Q: A cysteine sits amid the oily side chains of this site. Whose is it?

A: It belongs to the target, an SKP1-like protein from Amygdaloideae, which faces a 79-residue minibinder. Every structure and binding effect here is a model's prediction, presumably reasonable but unmeasured.

Q: The target reads: MSSSASKSRVVRLRSANNEIFEVEEAIVALSEPIKNLIDVIGVNHVIPMPDVRSKTLAMVIEWCKYHAASDQGPRNTKELIKEWEEELDQADLVIDLLCTASFLCIKDLQDQMFQRVADLIKVKTLEEICELFHVKNDFSS

The starting binder, our first incumbent, reads: PKEFEEIAEVFSKLILRMVAKALERSNGKYSEERKERIIDNAEAIYFALMKIFFGGISDEEVEKAWEKLEKRIEKKLKR

In silico complex, binder last:
């Protein structure tokens, strides 16, 4: 066993795609359920995320990194957040992030994704909204 | 009026699809605790979509619409 007993422990999360993400405890502590689980079982167990695909989990972790460093953020944290947000024109990804934020109780991410959904649909017709979310439009028939 | 009902039904179908996908991942075996979490997530998402899209809609109106959707979710969950 290594000398890994430092003040910042590493948490291991397994995606639905069986990919392991190693994240500092302080970053995932934004999620109260994960924080509570770590407090009970420690960090030596992989935490499975069977409903969260690798892409979604990676984006959640990035979001948490940018928001957990409240007073130590890099000089371009605002630019990194903008780059992160540029992928949010994919409705399926936004919905996945919304569901994941809800499950992980990360309220600020949840609120951001709700607003993004509203922005995506605000200028669209019913038919376009159905296409965006891959929902059958049976009101016209 | 007509547009409200149509868009509310699109949101209902989206929620039903999300719930179905979450349950499919359980391979038909899930705890009551997981079932409750899935339903709680669905409710939170539905409320947010309705409140954001239909600005000014009352909590009571959304709750009424949710109760109808919840019955449809329970029917899909049958066991």
């Amino acid at each position: 066993m290594s000398s890994s007993a430092s003040k910042s422990r590493v948490v291991r999360l397994r995606s639905a795609n069986n990919e392991i993400f190693e994240v500092e405890e302080a970053i995932v502590a934004l999620s109260e359920p994960i924080k509570n689980l770590i407090d009970v079982i420690g960090v030596n167990h992989v935490i499975p995320m069977p409903d969260v695909r690798s892409k979604t989990l990676a984006m959640v972790i990035e979001w948490c990194k940018y928001h957990a460093a409240s007073d130590q953020g890099p000089r371009n944290t605002k630019e990194l957040i903008k780059e992160w947000e540029e992928e949010l024109d994919q409705a399926d990804l936004v919905i996945d992030l919304l569901c994941t934020a809800s499950f992980l109780c990360i309220k600020d991410l949840q609120d951001q994704m709700f607003q993004r959904v509203a922005d995506l649909i605000k200028v669209k017709t019913l038919e376009e909204i159905c296409e965006l979310f891959h929902v059958k439009n049976d009101f016209s028939s | 009026p007509k547009e409200f009902e149509e868009i509310a039904e699109v949101f209902s179908k989206l929620i039903l699809r999300m719930v179905a996908k979450a349950l499919e991942r359980s391979n038909g075996k899930y705890s009551e605790e997981r079932k409750e979490r899935i339903i709680d997530n669905a409710e939170a998402i539905y409320f947010a979509l309705m409140k954001i899209f239909f600005g000014g809609i009352s909590d009571e109106e959304v709750e009424k619409a949710w109760e109808k959707l919840e019955k449809r979710i329970e029917k899909k969950l049958k066991r």

How do binder mutations Glu6 to Val and Arg25 to Phe affect recognition?

A: Glu6 lies against target Leu126 and Phe139; Arg25 hydrogen-bonds to Asp51's backbone. Predicted recognition looks essentially the same, so the incumbent stays. Val6 keeps Phe139, Phe25 finds Phe103, and the binder shifts, apparently trading polar contacts for oily ones.

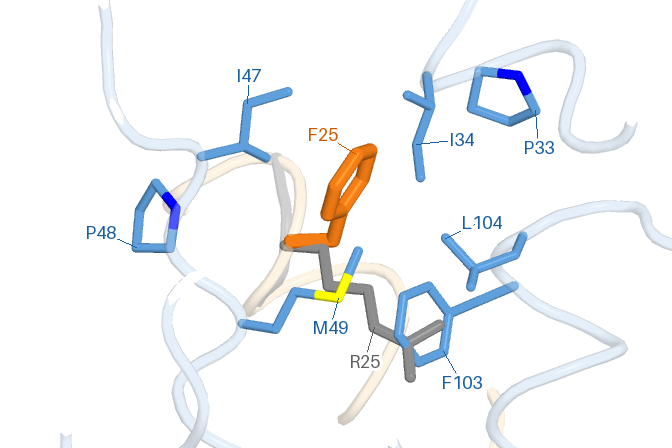
Arg25 to Phe near target Phe103, with old side chains gray, new ones orange and target residues blue. Here and below, any dashes link polar atoms that lie close in one sampled model; the description keeps to bonds found in a majority of the models.

Q: With Val10 to Glu and Ile52 to His, is the binder stronger or weaker?

A: Val10 grazes target Leu126, Ile129 and Cys130; Ile52 rests on Phe114. Weaker, by prediction, with no reliable placement. Either polar newcomer may suit these greasy surroundings poorly.

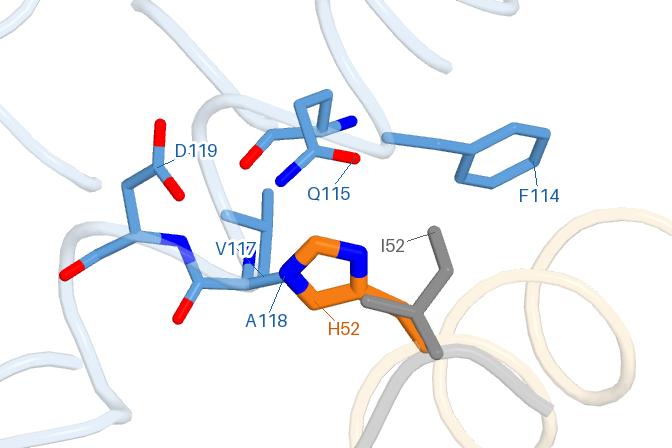
Ile52 to His near target Phe114 and Val117.

Q: Summarise the consequence of Leu14 to Ile.

A: Leu14, in the first helix, touches target Ile95 and Phe133. Predicted binding is enhanced, making this the incumbent. Ile14 meets Phe133 and Val135, and binder Glu6 gains a hydrogen bond to Asn137. Branching nearer the backbone may seat this helix better.

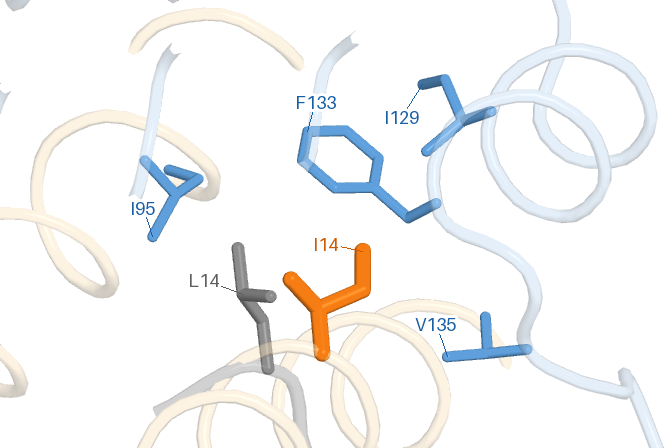
Leu14 to Ile among target Ile95, Phe133 and Val135.

Q: What do Arg17 to Met and Arg37 to Lys do to recognition?

A: Arg17 forms a salt bridge with target Asp92 and touches His134; Arg37 leans on Phe103. Predicted recognition suffers badly, and no dependable arrangement emerges. Methionine cannot replace the salt bridge, though the lysine may share the blame.

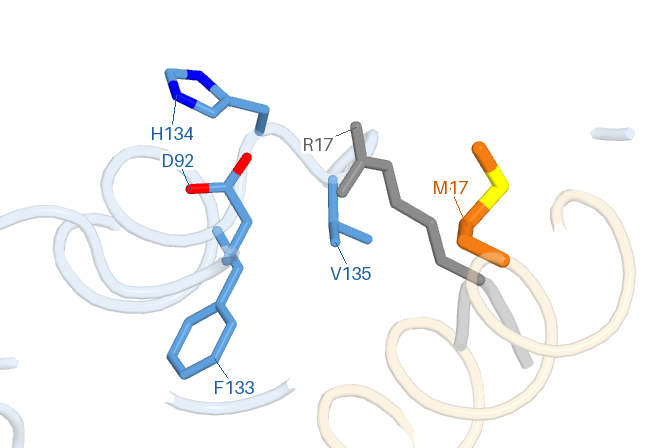
Arg17 to Met near target Asp92 and His134.

Q: Would Glu5 to Leu make a stronger or weaker binder?

A: Glu5 only brushes target Phe139. Weaker, the model suggests. Leu5 finds no lasting partner, while neighbouring Glu6 loses target Leu126 and Asn137, perhaps an indirect disturbance.

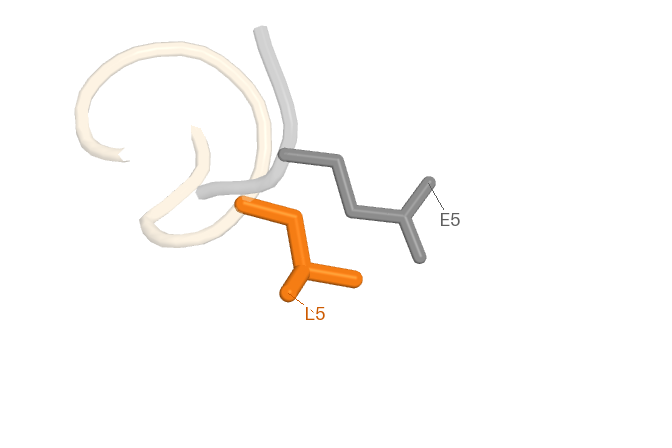
Glu5 to Leu, with no target residue close enough to draw.

Q: What follows from Asn41 to Gly with Phe53 to Met?

A: In the second helix, Asn41 touches target Cys99 and hydrogen-bonds to Ser102; Phe53 contacts Ile129. Expected binding is reduced, with no trustworthy docking. Glycine forfeits that bond and may loosen the helix, but the mutations cannot be judged separately.

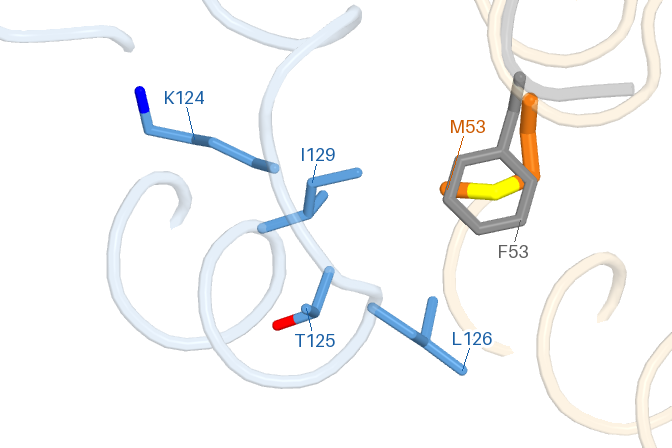
Phe53 to Met near target Leu126 and Ile129.

Q: How does recognition respond to Lys21 to Arg and Ile45 to Leu?

A: Lys21 scarcely reaches target Asp92 and Asp96; Ile45 sits on Ile95 and Leu98. Predicted recognition improves, and both are kept. Arg21 forms salt bridges with both aspartates, despite the target's positive Arg53 nearby, and Leu45 touches Ile95 and Val117. Better charge pairing, better packing or both could be responsible.

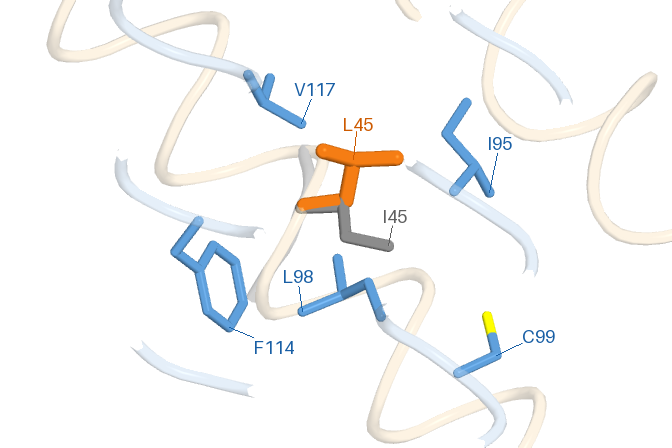
Ile45 to Leu among target Ile95, Leu98 and Val117.

Q: Stronger or weaker with Met18 to Thr and Phe53 to Gln?

A: Met18 covers target Ile95 and Cys99; binder Phe53 still contacts Ile129. Stronger in the model, so both join the incumbent. Thr18 just skims Ile95, and Gln53 skims Ile121, while binder Arg25 and Arg37 gain polar links to Asp51. Shedding bulk may let the helices settle differently.

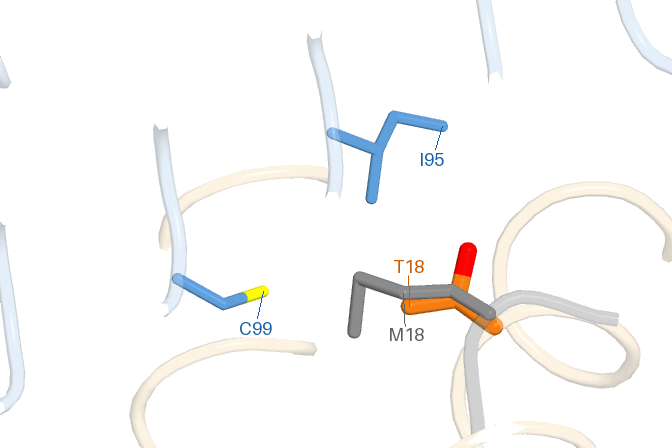
Met18 to Thr beside target Ile95 and Cys99.

Q: Sum up Glu6 to Leu with Ala44 to Glu.

A: Glu6 touches target Leu126, Asn137 and Phe139, hydrogen-bonding to the asparagine; Ala44 grazes Phe114. Computed binding is sharply reduced. Leu6 retains only Phe139, while Glu44 bonds to Gln110 and presses on Phe114. The lost contacts, or a charge against that ring, could be costly.

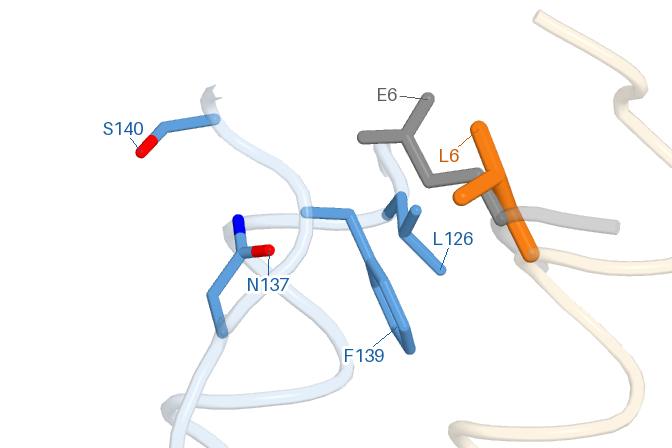
Glu6 to Leu near target Leu126, Asn137 and Phe139.

Q: Help me understand Glu6 to Phe with Arg34 to Gly.

A: Glu6 has those same partners, and Arg34 forms a salt bridge with target Asp51. Predicted recognition suffers greatly, leaving the binder's position uncertain. Removing polar anchors at both ends of the interface plausibly explains it.

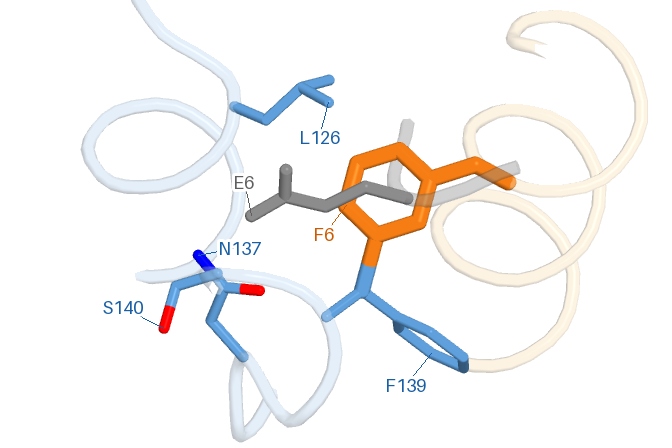
Glu6 to Phe near target Asn137 and Phe139.

Q: Do Phe11 to Tyr and Ile52 to Val strengthen or weaken it?

A: Phe11 lightly touches target Ile121 and Ile129; Ile52 nestles against Val117, Ala118 and Ile121. Neither; predicted binding is comparable, and the incumbent stands. Tyr11 settles on Ile129 while Val52 gives up Val117, possibly an even exchange.

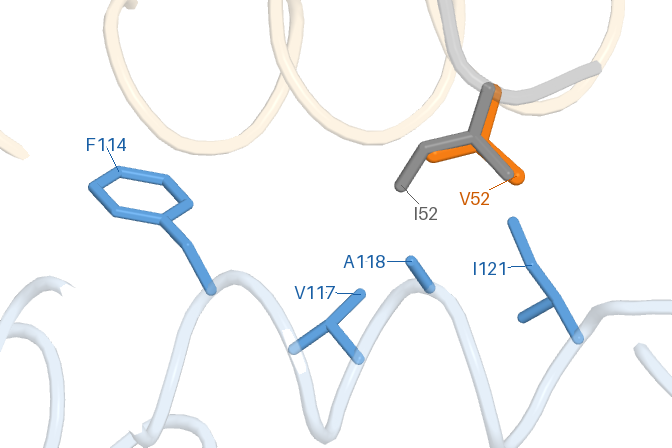
Ile52 to Val near target Val117, Ala118 and Ile121.

Q: And the consequence of Glu6 to Asp with Ile52 to Val?

A: Glu6 reaches target Leu126, Asn137 and Phe139; Ile52 spans Val117, Ala118 and Ile121. Modelled binding is reduced. Asp6 holds only Phe139, and Val52 swaps Val117 for Lys122. Aspartate preserves the charge, so its shorter reach is a suspect, though not an isolated one.

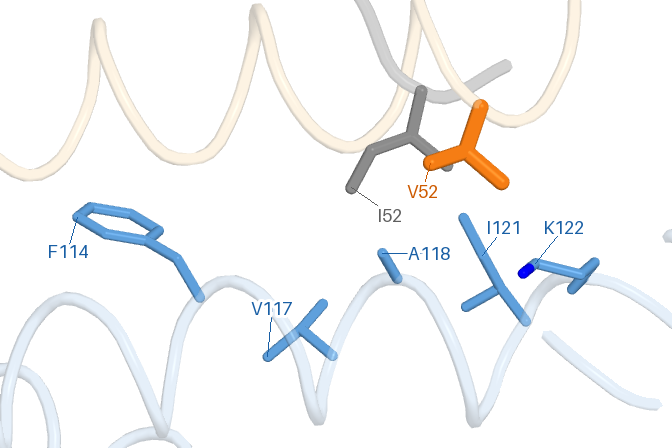
Ile52 to Val near target Ala118, Ile121 and Lys122.

Q: What is the effect of Ala48 to Gly on recognition?

A: Ala48 lies on target Phe114. Predicted recognition is much the same, and the mutation is left behind. Gly48 hardly meets the ring, but binder Phe11, Ile14 and Leu45 gain oily contacts, perhaps offsetting losses around Leu126 and Asn137.

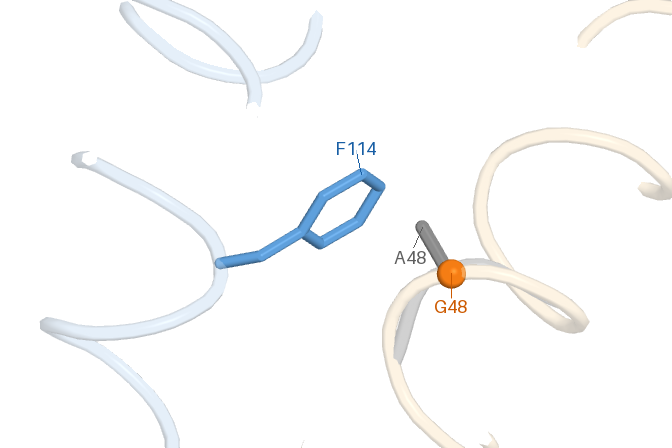
Ala48 to Gly beside target Phe114.

Q: Would you call Arg25 to Glu stronger or weaker?

A: Arg25 engages target Asp51 and Asp96 but sits close to the target's Arg53. Stronger, as predicted, and it becomes the incumbent. Glu25 forms a salt bridge with that arginine, probably turning repulsion into attraction.

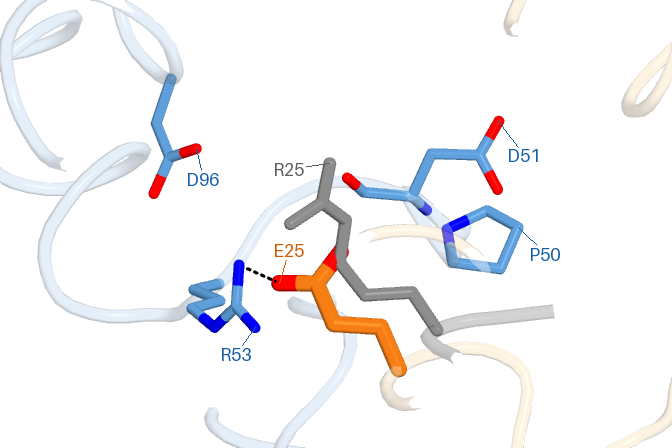
Arg25 to Glu among target Asp51, Arg53 and Asp96.

Q: Summarise Arg37 to Tyr.

A: Arg37 pairs with target Asp51 and leans on Phe103. Predicted binding is reduced. Tyr37 keeps Phe103 but loses the salt bridge, suggesting that the charge matters here.

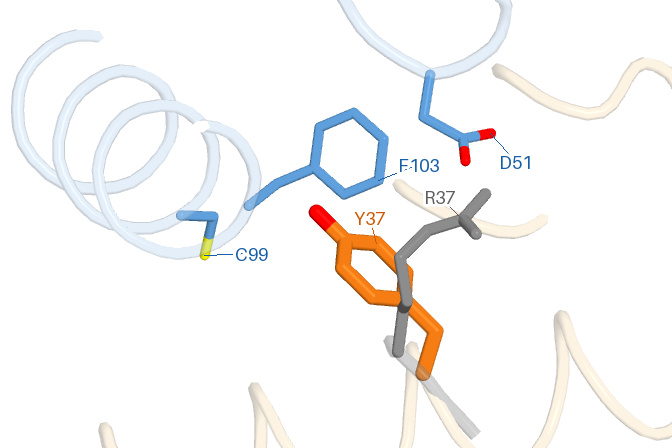
Arg37 to Tyr near target Asp51 and Phe103.

Q: How does Glu43 to Lys affect recognition?

A: Glu43 has no regular partner on the target. Computed recognition looks essentially unchanged, so the incumbent remains. Lys43 has none either, which likely makes the charge reversal harmless.

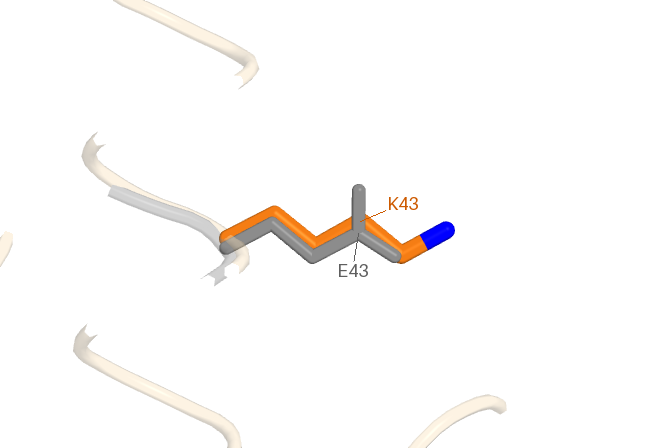
Glu43 to Lys, with no target residue within drawing range.

Q: Is Ala48 to Gly with Ile52 to Val stronger or weaker?

A: Ala48 rests on target Phe114; Ile52 on Val117, Ala118 and Ile121. Stronger, by prediction, and both are adopted. The binder shifts: Gly48 only brushes Phe114, Val52 moves onto Phe114 and Gln115, and Val10 and Phe11 gain packing, although Glu6 lets go of Asn137. Neither mutation brought a gain in earlier steps, so the shift may need both, or the Glu25 now present.

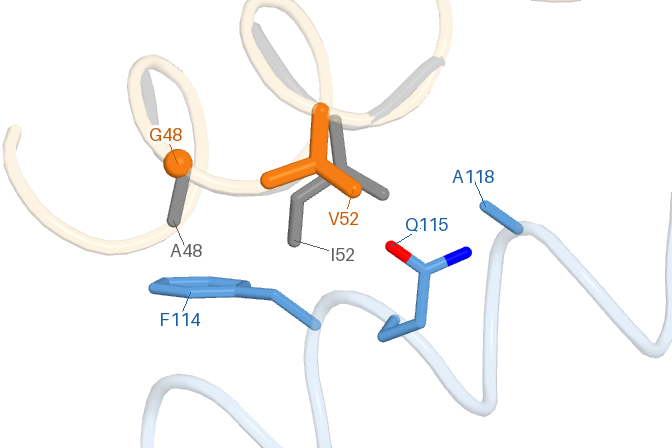
Ala48 to Gly and Ile52 to Val near target Phe114, Gln115 and Ala118.

Q: Which design comes out best?

A: That one, predicted to bind far better than the start, with a confidently modelled interface. It carries Ile14, Thr18, Arg21, Glu25, Leu45, Gly48, Val52 and Gln53, and reads: PKEFEEIAEVFSKIILRTVARALEESNGKYSEERKERIIDNAEALYFGLMKVQFGGISDEEVEKAWEKLEKRIEKKLKR

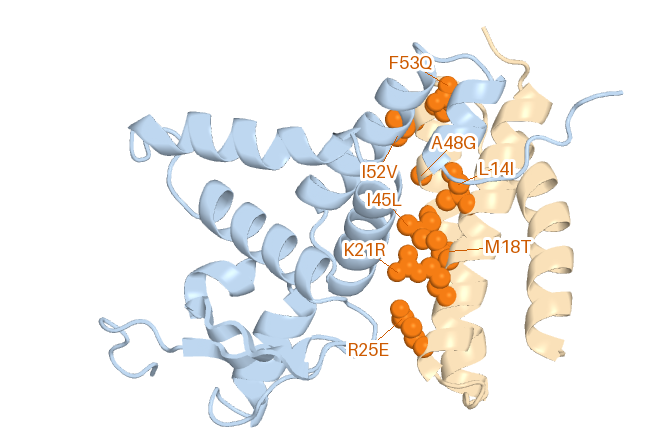
The final complex, target pale blue and binder pale orange, with side chains that differ from the start as orange spheres.

Q: What does this target want from a binder?

A: The predictions favor a hydrophobic core of moderate bulk. Binder Ile14 meets target Ile95 and Phe133; Val10 and Phe11 cover Ile129, Phe139, Val117 and Ile121; and Leu45, Leu49 and Val52 cover Leu98, Cys99 and Phe114. Smaller residues at 18, 48, 52 and 53 are favored, though only as paired mutations.

Around that core, they favor arginines at binder positions 17, 21 and 34, facing target Asp92, Asp96 and Asp51, and arginine over tyrosine at 37. Glutamate is preferred at 25, although after the final shift it lies near Asp51 and no longer pairs with target Arg53. Glu6 is worth keeping, since no variant replacing it improves, though each carries a second mutation. The predictions argue against stripping those arginines, putting charge into the oily core, or adding grease where it finds no partner.